# Interface edits in a minibinder against D,D-heptose 1,7-bisphosphate phosphatase

The target was an archaeal D,D-heptose 1,7-bisphosphate phosphatase.

Target sequence: MTEGRAAVLVDRDDTLCPDVPHNGDPAKMHVFPYVPEAVRRLNDAGFLVLVVTNQSGIGRGMYTVDDMMAVNAEMERQIAVGGGRIDDVFFCPHRPDEACDCRKPKVGMGLQAIRKYGLDVSRCYMVGDKDKDVQFGESLGIKSYQVSGTFTFADAVDEILRDFRNGN

Starting binder sequence: QSYTPAERRQMIPLLQTMLESRALRRRQRAARRARGESAADDDDDDDDDDDEANDNAQIRKYIRELRRQ

The two are predicted to dock like this:
Amino acid sequence: MTEGRAAVLVDRDDTLCPDVPHNGDPAKMHVFPYVPEAVRRLNDAGFLVLVVTNQSGIGRGMYTVDDMMAVNAEMERQIAVGGGRIDDVFFCPHRPDEACDCRKPKVGMGLQAIRKYGLDVSRCYMVGDKDKDVQFGESLGIKSYQVSGTFTFADAVDEILRDFRNGN
Amino acid sequence: QSYTPAERRQMIPLLQTMLESRALRRRQRAARRARGESAADDDDDDDDDDDEANDNAQIRKYIRELRRQ
């Protein structure tokens, strides 16, 4: 039997790009300049790169799923310029006050990713900028890295690759 | 952290966008409160005010350093 797959689950806003509140416009999508190459490094190491993102603007009626998909396609285009590939995007469209299982820190998007790709959680990582992203990863049993303005996604990728080499 | 000059120039506006977005979210919360709306409708993604203020200060410091390069 082959072992389960390795993945990095990653938040979008303030992790791969600046947050633009309730953004439905691809023209406002701008990934950080270090992101495309950092994603490529994960791809080259054999990781699936899977976005998990709360998108309450959909449930609030501020933009549509199609708008979000266009924004995500532009993100993927920019990442591809540096040779990186996003393998899938999981999203929660709900307002914070709606009953759902998918809005982080709830784990529904992570469980979907695990089932869809046959992930081995011991070979997975979570990267995001909020405490709720860390809570999401901890609840799944996944090692988590919290980014900020001074500890970037590229820094987290360095740590992930070091940890993976040392612990696999 | 060895960015090219072009990458440094790209980073500054993006870091400014992060700060502006956080300020906008704070203003939107304050406006909802002023209208008597419940905090239950706020996005619960926001960090503790102290943690956000510390990160914002570090981001502003980083922008200054990028401008000097």
């Amino acid at each position: 039997m082959t072992e389960g797959r390795a993945a990095v689950l990653v938040d979008r806003d303030d992790t791969l790009c600046p947050d633009v509140p309730h953004n439905g416009d691809p023209a406002k999508m701008h990934v950080f300049p270090y992101v495309p190459e950092a994603v490529r490094r994960l791809n080259d190491a054999g990781f699936l790169v899977l976005v998990v993102t709360n998108q309450s603007g959909i449930g609030r009626g501020m933009y549509t799923v199609d708008d979000m998909m266009a924004v995500n396609a532009e993100m993927e285009r920019q990442i591809a310029v540096g040779g990186g590939r996003i393998d899938d995007v999981f999203f929660c469209p709900h307002r914070p006050d709606e009953a759902c299982d998918c809005r982080k820190p709830k784990v529904g998007m992570g469980l979907q990713a695990i089932r869809k790709y046959g992930l081995d959680v011991s070979r997975c990582y979570m990267v995001g900028d909020k405490d709720k992203d860390v809570q999401f990863g901890e609840s799944l049993g996944i090692k988590s890295y919290q980014v900020s303005g001074t500890f970037t996604f590229a820094d987290a990728v360095d740590e992930i690759l070091r940890d993976f080499r040392n612990g696999n | 952290q060895s960015y090219t000059p072009a990458e440094r120039r790209q980073m500054i506006p993006l870091l400014q966008t992060m700060l502006e977005s956080r300020a906008l979210r704070r203003r939107q919360r304050a406006a909802r409160r002023a209208r008597g709306e419940s905090a239950a409708d706020d996005d619960d993604d926001d960090d503790d005010d102290d943690d956000e203020a510390n990160d914002n200060a570090q981001i502003r410091k980083y922008i200054r350093e990028l401008r000097r390069q």

All structures and changes in binding described here came from computation, not experiment.

## Contacts made by the binder's helices

The first design carried M18Q in the binder's first helix, where Met18 had rested against target residues Asp14, Pro18 and Phe32. It ranked far worse than the starting binder, which remained the parent sequence, the one on which further edits were made. The variant could not be placed on the target with confidence. In this setting, a polar amide was probably a poor substitute for methionine against the proline and phenylalanine rings.

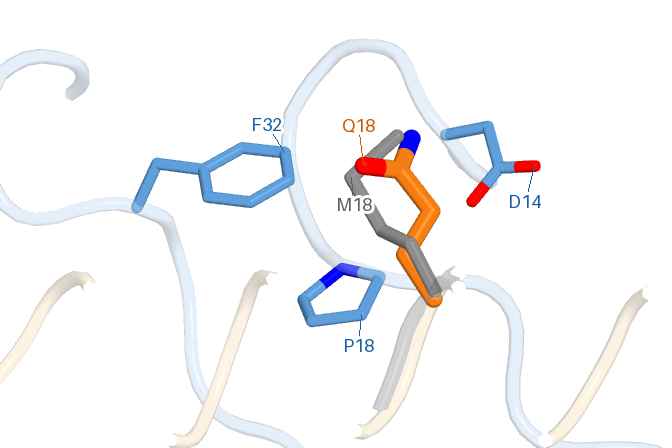
M18Q with target Asp14, Pro18 and Phe32, showing the old side chain in gray, the new one in orange and the target's residues in blue. Only one of the repeated predictions is pictured each time, with dashes for its possible hydrogen bonds; some don't hold up in repeat predictions, and the text doesn't count them.

In the second helix, D55T replaced an aspartate that touched target Ser148 and hydrogen-bonded to the backbone of target Gly149. The edit was expected to reduce affinity sharply and was dropped. No reliable bound arrangement emerged. Threonine, which branches close to the backbone and lacks a carboxylate, may have been unable to reproduce the hydrogen bond.

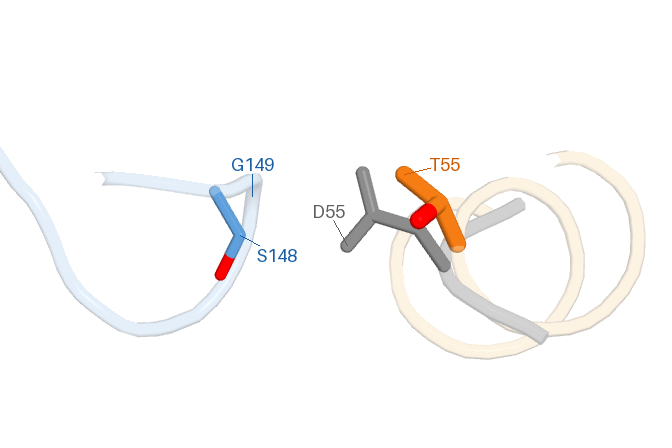
The D55T variant laid onto the earlier design's pose, with target Ser148 and Gly149.

E7V altered a glutamate near the start of the first helix that lay against target Pro33. The modelled interaction got weaker, so Glu7 stayed. Valine still touched Pro33, but binder Met11 lost its contact with target Phe32, and binder Asp49 replaced Asp47 as a like charge near target Asp131. The cost may therefore have been indirect, arising from looser packing further along the helix.

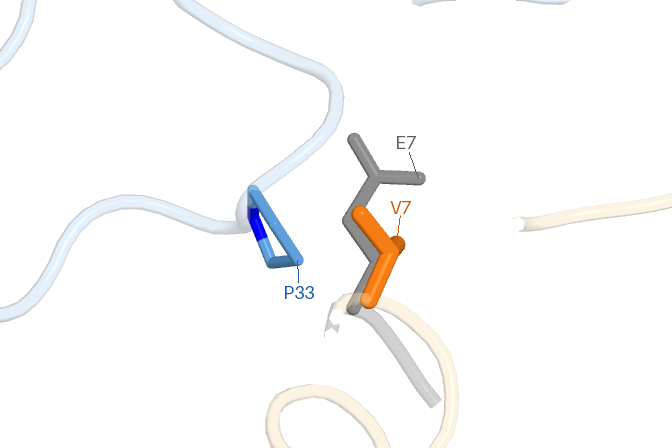
E7V beside target Pro33.

Binder Leu14, nestled against target Pro18, His30 and Phe32, was exchanged for its isomer in L14I. This design was expected to be a much weaker binder and was set aside. Its position on the target was uncertain. Since size and hydrophobicity were essentially preserved, shape was the likely cause: isoleucine branches nearer the backbone and would fill this site differently.

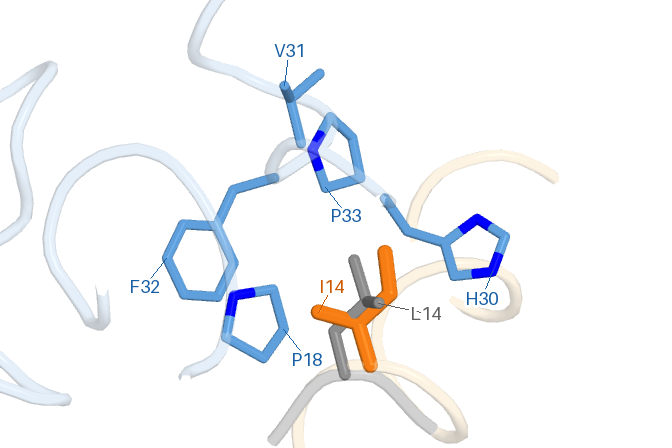
L14I among target Pro18, His30, Val31, Phe32 and Pro33.

## The acidic loop and the middle of the first helix

D41L fell in the aspartate-rich loop between the binder's helices. Asp41 had made a backbone hydrogen bond to target Arg60 while holding its negative charge close to target Asp97. The design ranked better and became the parent sequence. Leu41 kept the backbone bond and packed against Asp97, and binder Asp47 no longer sat close to target Asp131. Trading charge repulsion for a packing contact plausibly accounted for the gain.

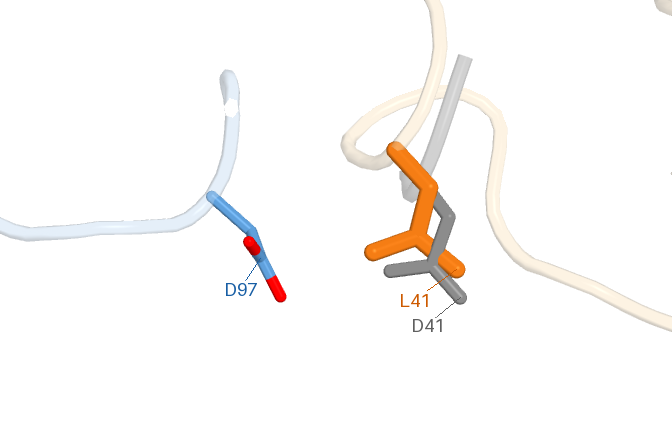
D41L next to target Asp97.

On this background, S21H enlarged a first-helix serine that hydrogen-bonded to the backbone of target Asp19 and touched target Pro21. The edit was predicted to be very harmful and was not kept. No dependable complex was obtained. The helix ran close to the target's loop here, and there was probably too little room for an imidazole ring.

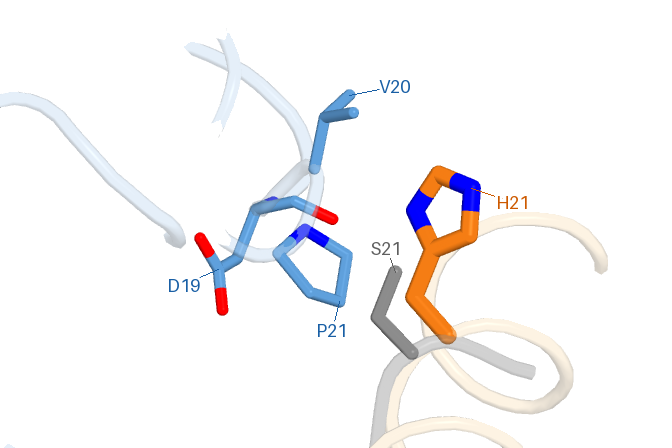
S21H facing target Asp19, Val20 and Pro21.

D42N neutralized a binder loop aspartate that only grazed target Arg60, Pro96 and Arg103. It was expected to reduce affinity, and the parent sequence stood. Asn42 retained just a faint contact with Pro96. Unlike its neighbor at position 41, this aspartate may have supplied a useful charge, attracting the target's arginines even without a steady salt bridge.

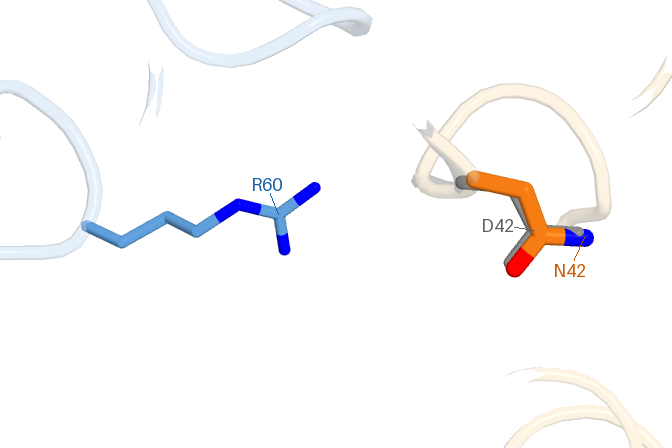
D42N near target Arg60.

M18H put an imidazole in place of the binder methionine that contacted target Asp14, Pro18 and Phe32. The modelled interaction became far weaker, and Met18 was retained. The variant had no trustworthy placement from which to read contacts. A rigid, polar ring presumably could not follow the surface as the flexible methionine had.

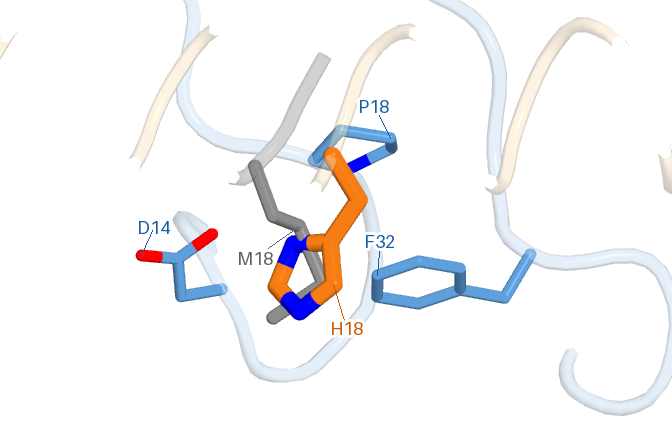
M18H with target Asp14, Pro18 and Phe32.

## The second helix against target Ser148 to Thr150

D55H returned to the binder aspartate that met target Ser148 and bonded to the Gly149 backbone. This design ranked worse than the parent sequence and was discarded. His55 merely brushed Ser148, the bond to Gly149 was gone, and binder Gln58 left target Thr150. Elsewhere, binder Ser21 gained a hydrogen bond to target Asp19 and binder Asp45 a salt bridge to target Lys132, but these apparently did not make up for the loosened second helix.

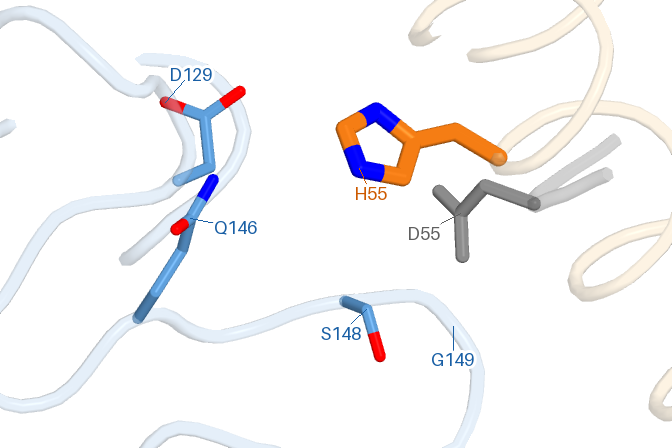
D55H with target Asp129, Gln146, Ser148 and Gly149.

In D55P, proline replaced the same partner of target Ser148 and Gly149. A much weaker binder was expected, so Asp55 again stayed. Pro55 made no consistent contact, and binder Gln58 once more lost target Thr150. New contacts joined binder Gln10, Ser21 and Tyr62 to target Pro33, Asp19 and Gly149, respectively, and binder Asp51 was no longer close to target Asp131. These changes were probably outweighed by the missing hydrogen bond and by proline's tendency to distort a helix.

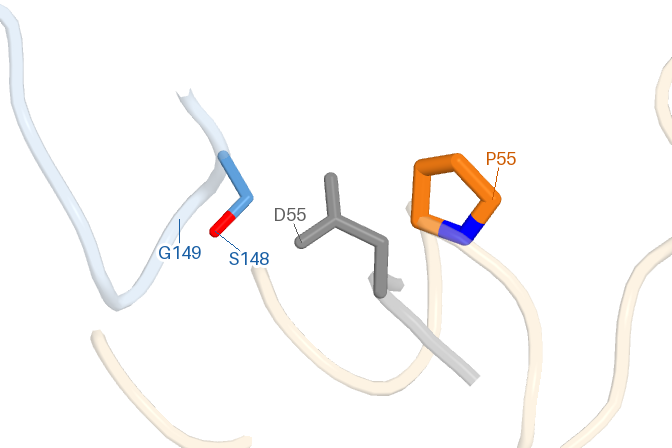
D55P beside target Ser148 and Gly149.

## The first helix along target Asp14 to His22

S21G removed the side chain of the binder serine that touched target Pro21 and bonded to the backbone of target Asp19. The edit was predicted to be helpful and joined D41L in the parent sequence. Gly21 made only glancing contact with those residues, and nothing was gained elsewhere, so the contacts did not explain the improvement. Taken with S21H, the result suggested that small size mattered more here than the hydrogen bond, even though glycine usually destabilizes helices.

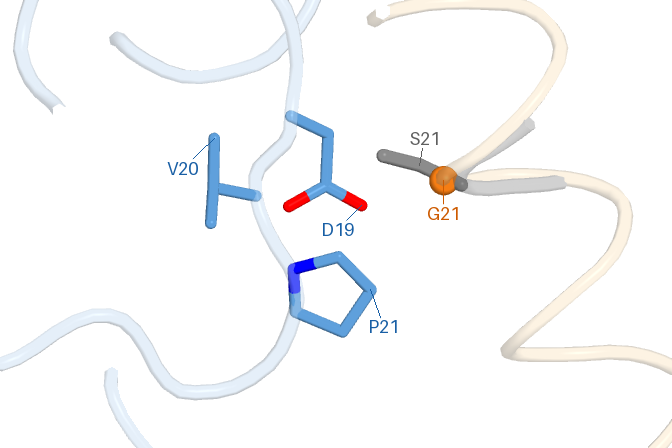
S21G facing target Asp19, Val20 and Pro21.

M18H was next made in the D41L/S21G background, where Met18 lay against target Asp14 and Phe32. It ranked far worse and was not carried forward. Once again, no binding mode could be assigned with confidence. The nearby glycine seemingly did nothing to help the site accommodate a rigid ring.

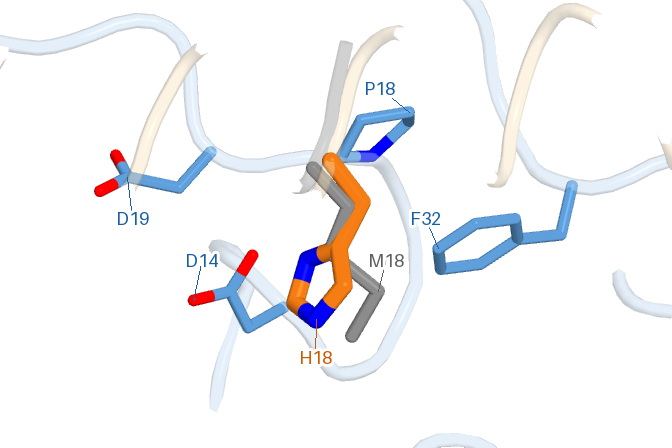
M18H with target Asp14, Pro18, Asp19 and Phe32.

Further along the first helix, L24F changed a leucine that leaned on target Pro21. The modelled interaction got stronger, making D41L/S21G/L24F the parent sequence. Phe24 also lay against Pro21, and binder Gln28 gained a hydrogen bond to target His22. Aromatic rings often stack favorably on proline, so both a better fit there and the added bond may have contributed.

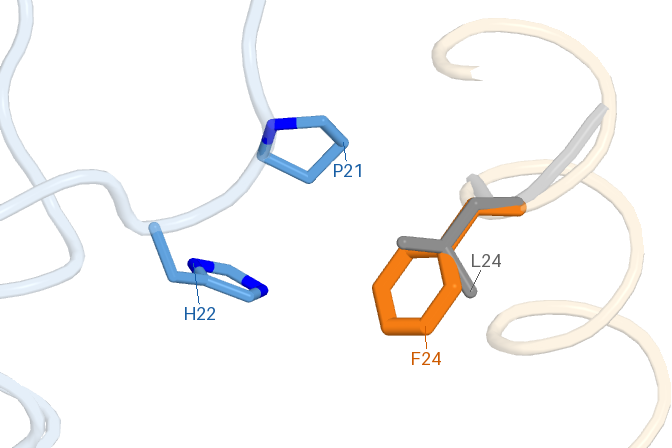
L24F beside target Pro21 and His22.

The adjacent edit R25Y replaced an arginine that formed a salt bridge with target Asp19 and touched target Pro21. Predicted affinity was about unchanged, and Arg25 was kept. Tyr25 hydrogen-bonded to Asp19 and packed against both target residues, while the bond from binder Gln28 to target His22 disappeared. The tyrosine's contacts appeared roughly to balance what was lost.

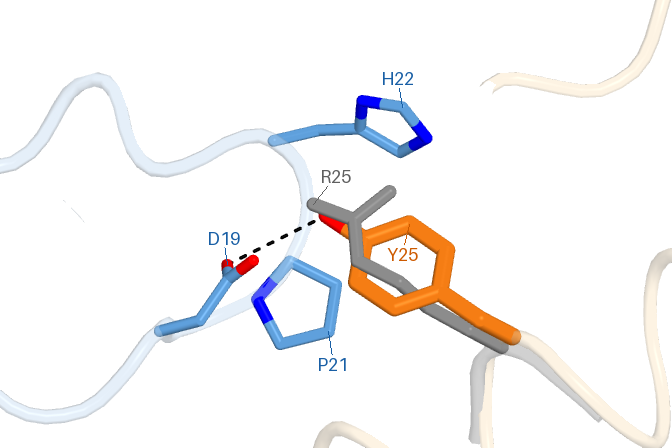
R25Y with target Asp19, Pro21 and His22.

M18Q was then repeated in the current parent sequence, in which Met18 packed only against target Asp14. This time the edit was predicted to be harmless, though it offered no gain and was not adopted. Gln18 maintained the packing and added a hydrogen bond to Asp14. The contrast with the first design probably reflected the altered surroundings: once this position no longer rested on target Pro18 and Phe32, a flexible polar side chain could serve equally well.

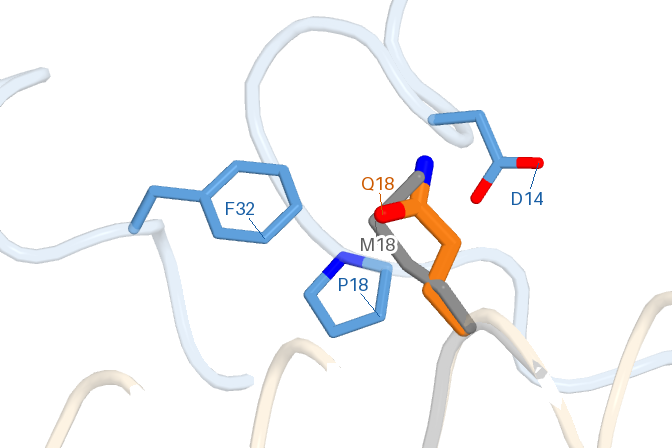
M18Q with target Asp14, Pro18 and Phe32.

## Acidic binder residues near target Asp131 and Pro33

D47N removed the charge from a binder loop aspartate that had no persistent contact with the target. The design ranked about level with the parent sequence, which was retained. Asn47 lightly touched target Lys130 and Asp131, and binder Asp48 no longer lay near the like charge of Asp131. Any relief of repulsion was apparently too small to matter in this loosely engaged stretch.

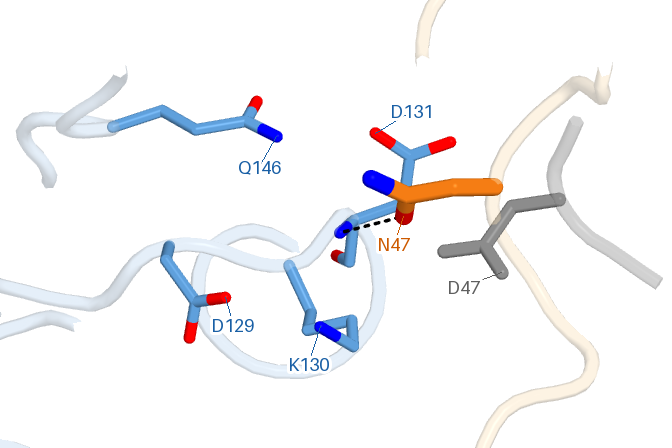
D47N near target Asp129, Lys130, Asp131 and Gln146.

E7Q converted the binder glutamate lying against target Pro33 into its amide. The modelled interaction stayed much the same, and the edit was not taken up. Gln7 preserved the Pro33 contact without disturbing others. Alongside E7V, this implied that a long side chain suited to a helix mattered more at this position than a negative charge.

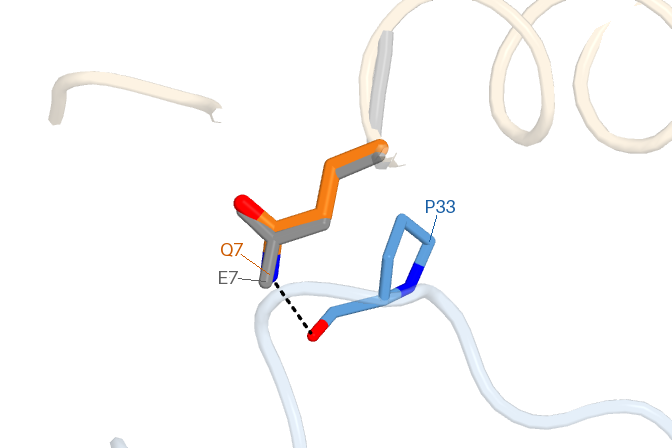
E7Q beside target Pro33.

## The interface as a whole

The best design was D41L/S21G/L24F. It ranked far better than the starting binder, and its interface was predicted with confidence.

Final binder sequence: QSYTPAERRQMIPLLQTMLEGRAFRRRQRAARRARGESAALDDDDDDDDDDEANDNAQIRKYIRELRRQ

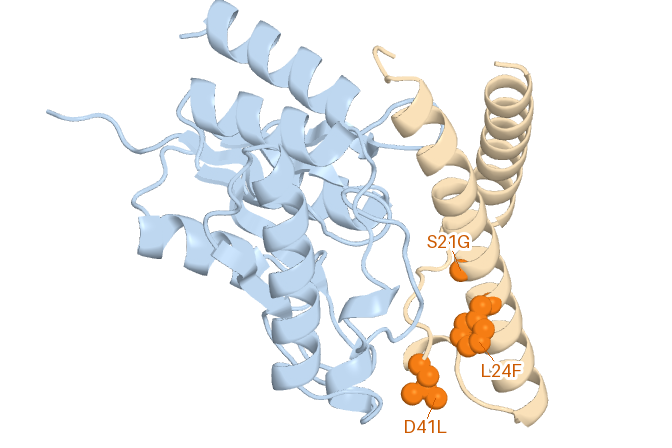
The whole final complex, with the target in pale blue, the binder in pale orange and the side chains that differ from the start as orange spheres.

The predictions favored a first helix that laid well-fitting, largely nonpolar side chains across the target's prolines and aromatic rings. Binder Tyr3, Met11, Leu14 and Thr17 together covered target Pro18, His30 and Phe32 to Tyr34, with leucine strongly preferred to isoleucine at position 14. Position 7 accepted glutamate or glutamine better than valine. Opposite target Pro21, the preferred residues were glycine at binder position 21 and phenylalanine at 24.

Polar contacts flanked this surface. Binder Arg22 paired with target Asp14, binder Gln28 bonded to target His22, and either arginine or tyrosine at position 25 engaged target Asp19. Methionine was the dependable choice at position 18, with glutamine tolerated only in the background where that position packed on Asp14 alone.

In the binder's loop, the favored charge depended on the nearest target residues: nonpolar leucine at position 41 beside target Asp97, but aspartate at 42 near the target's arginines. Binder Asp43 bonded to target Ser56, Arg60, Arg103 and Lys132 and looked like an anchor, although it was never edited. In the second helix, Asp55 was preferred to every replacement tried and, with Gln58 and Ile59, held the target's Ser148 to Thr150 loop.

The predictions argued against branching next to the backbone at binder positions 7 and 14, histidine at 18 or 21, loss of the negative charge at 42, and giving up the hydrogen bond from Asp55 to the target's backbone.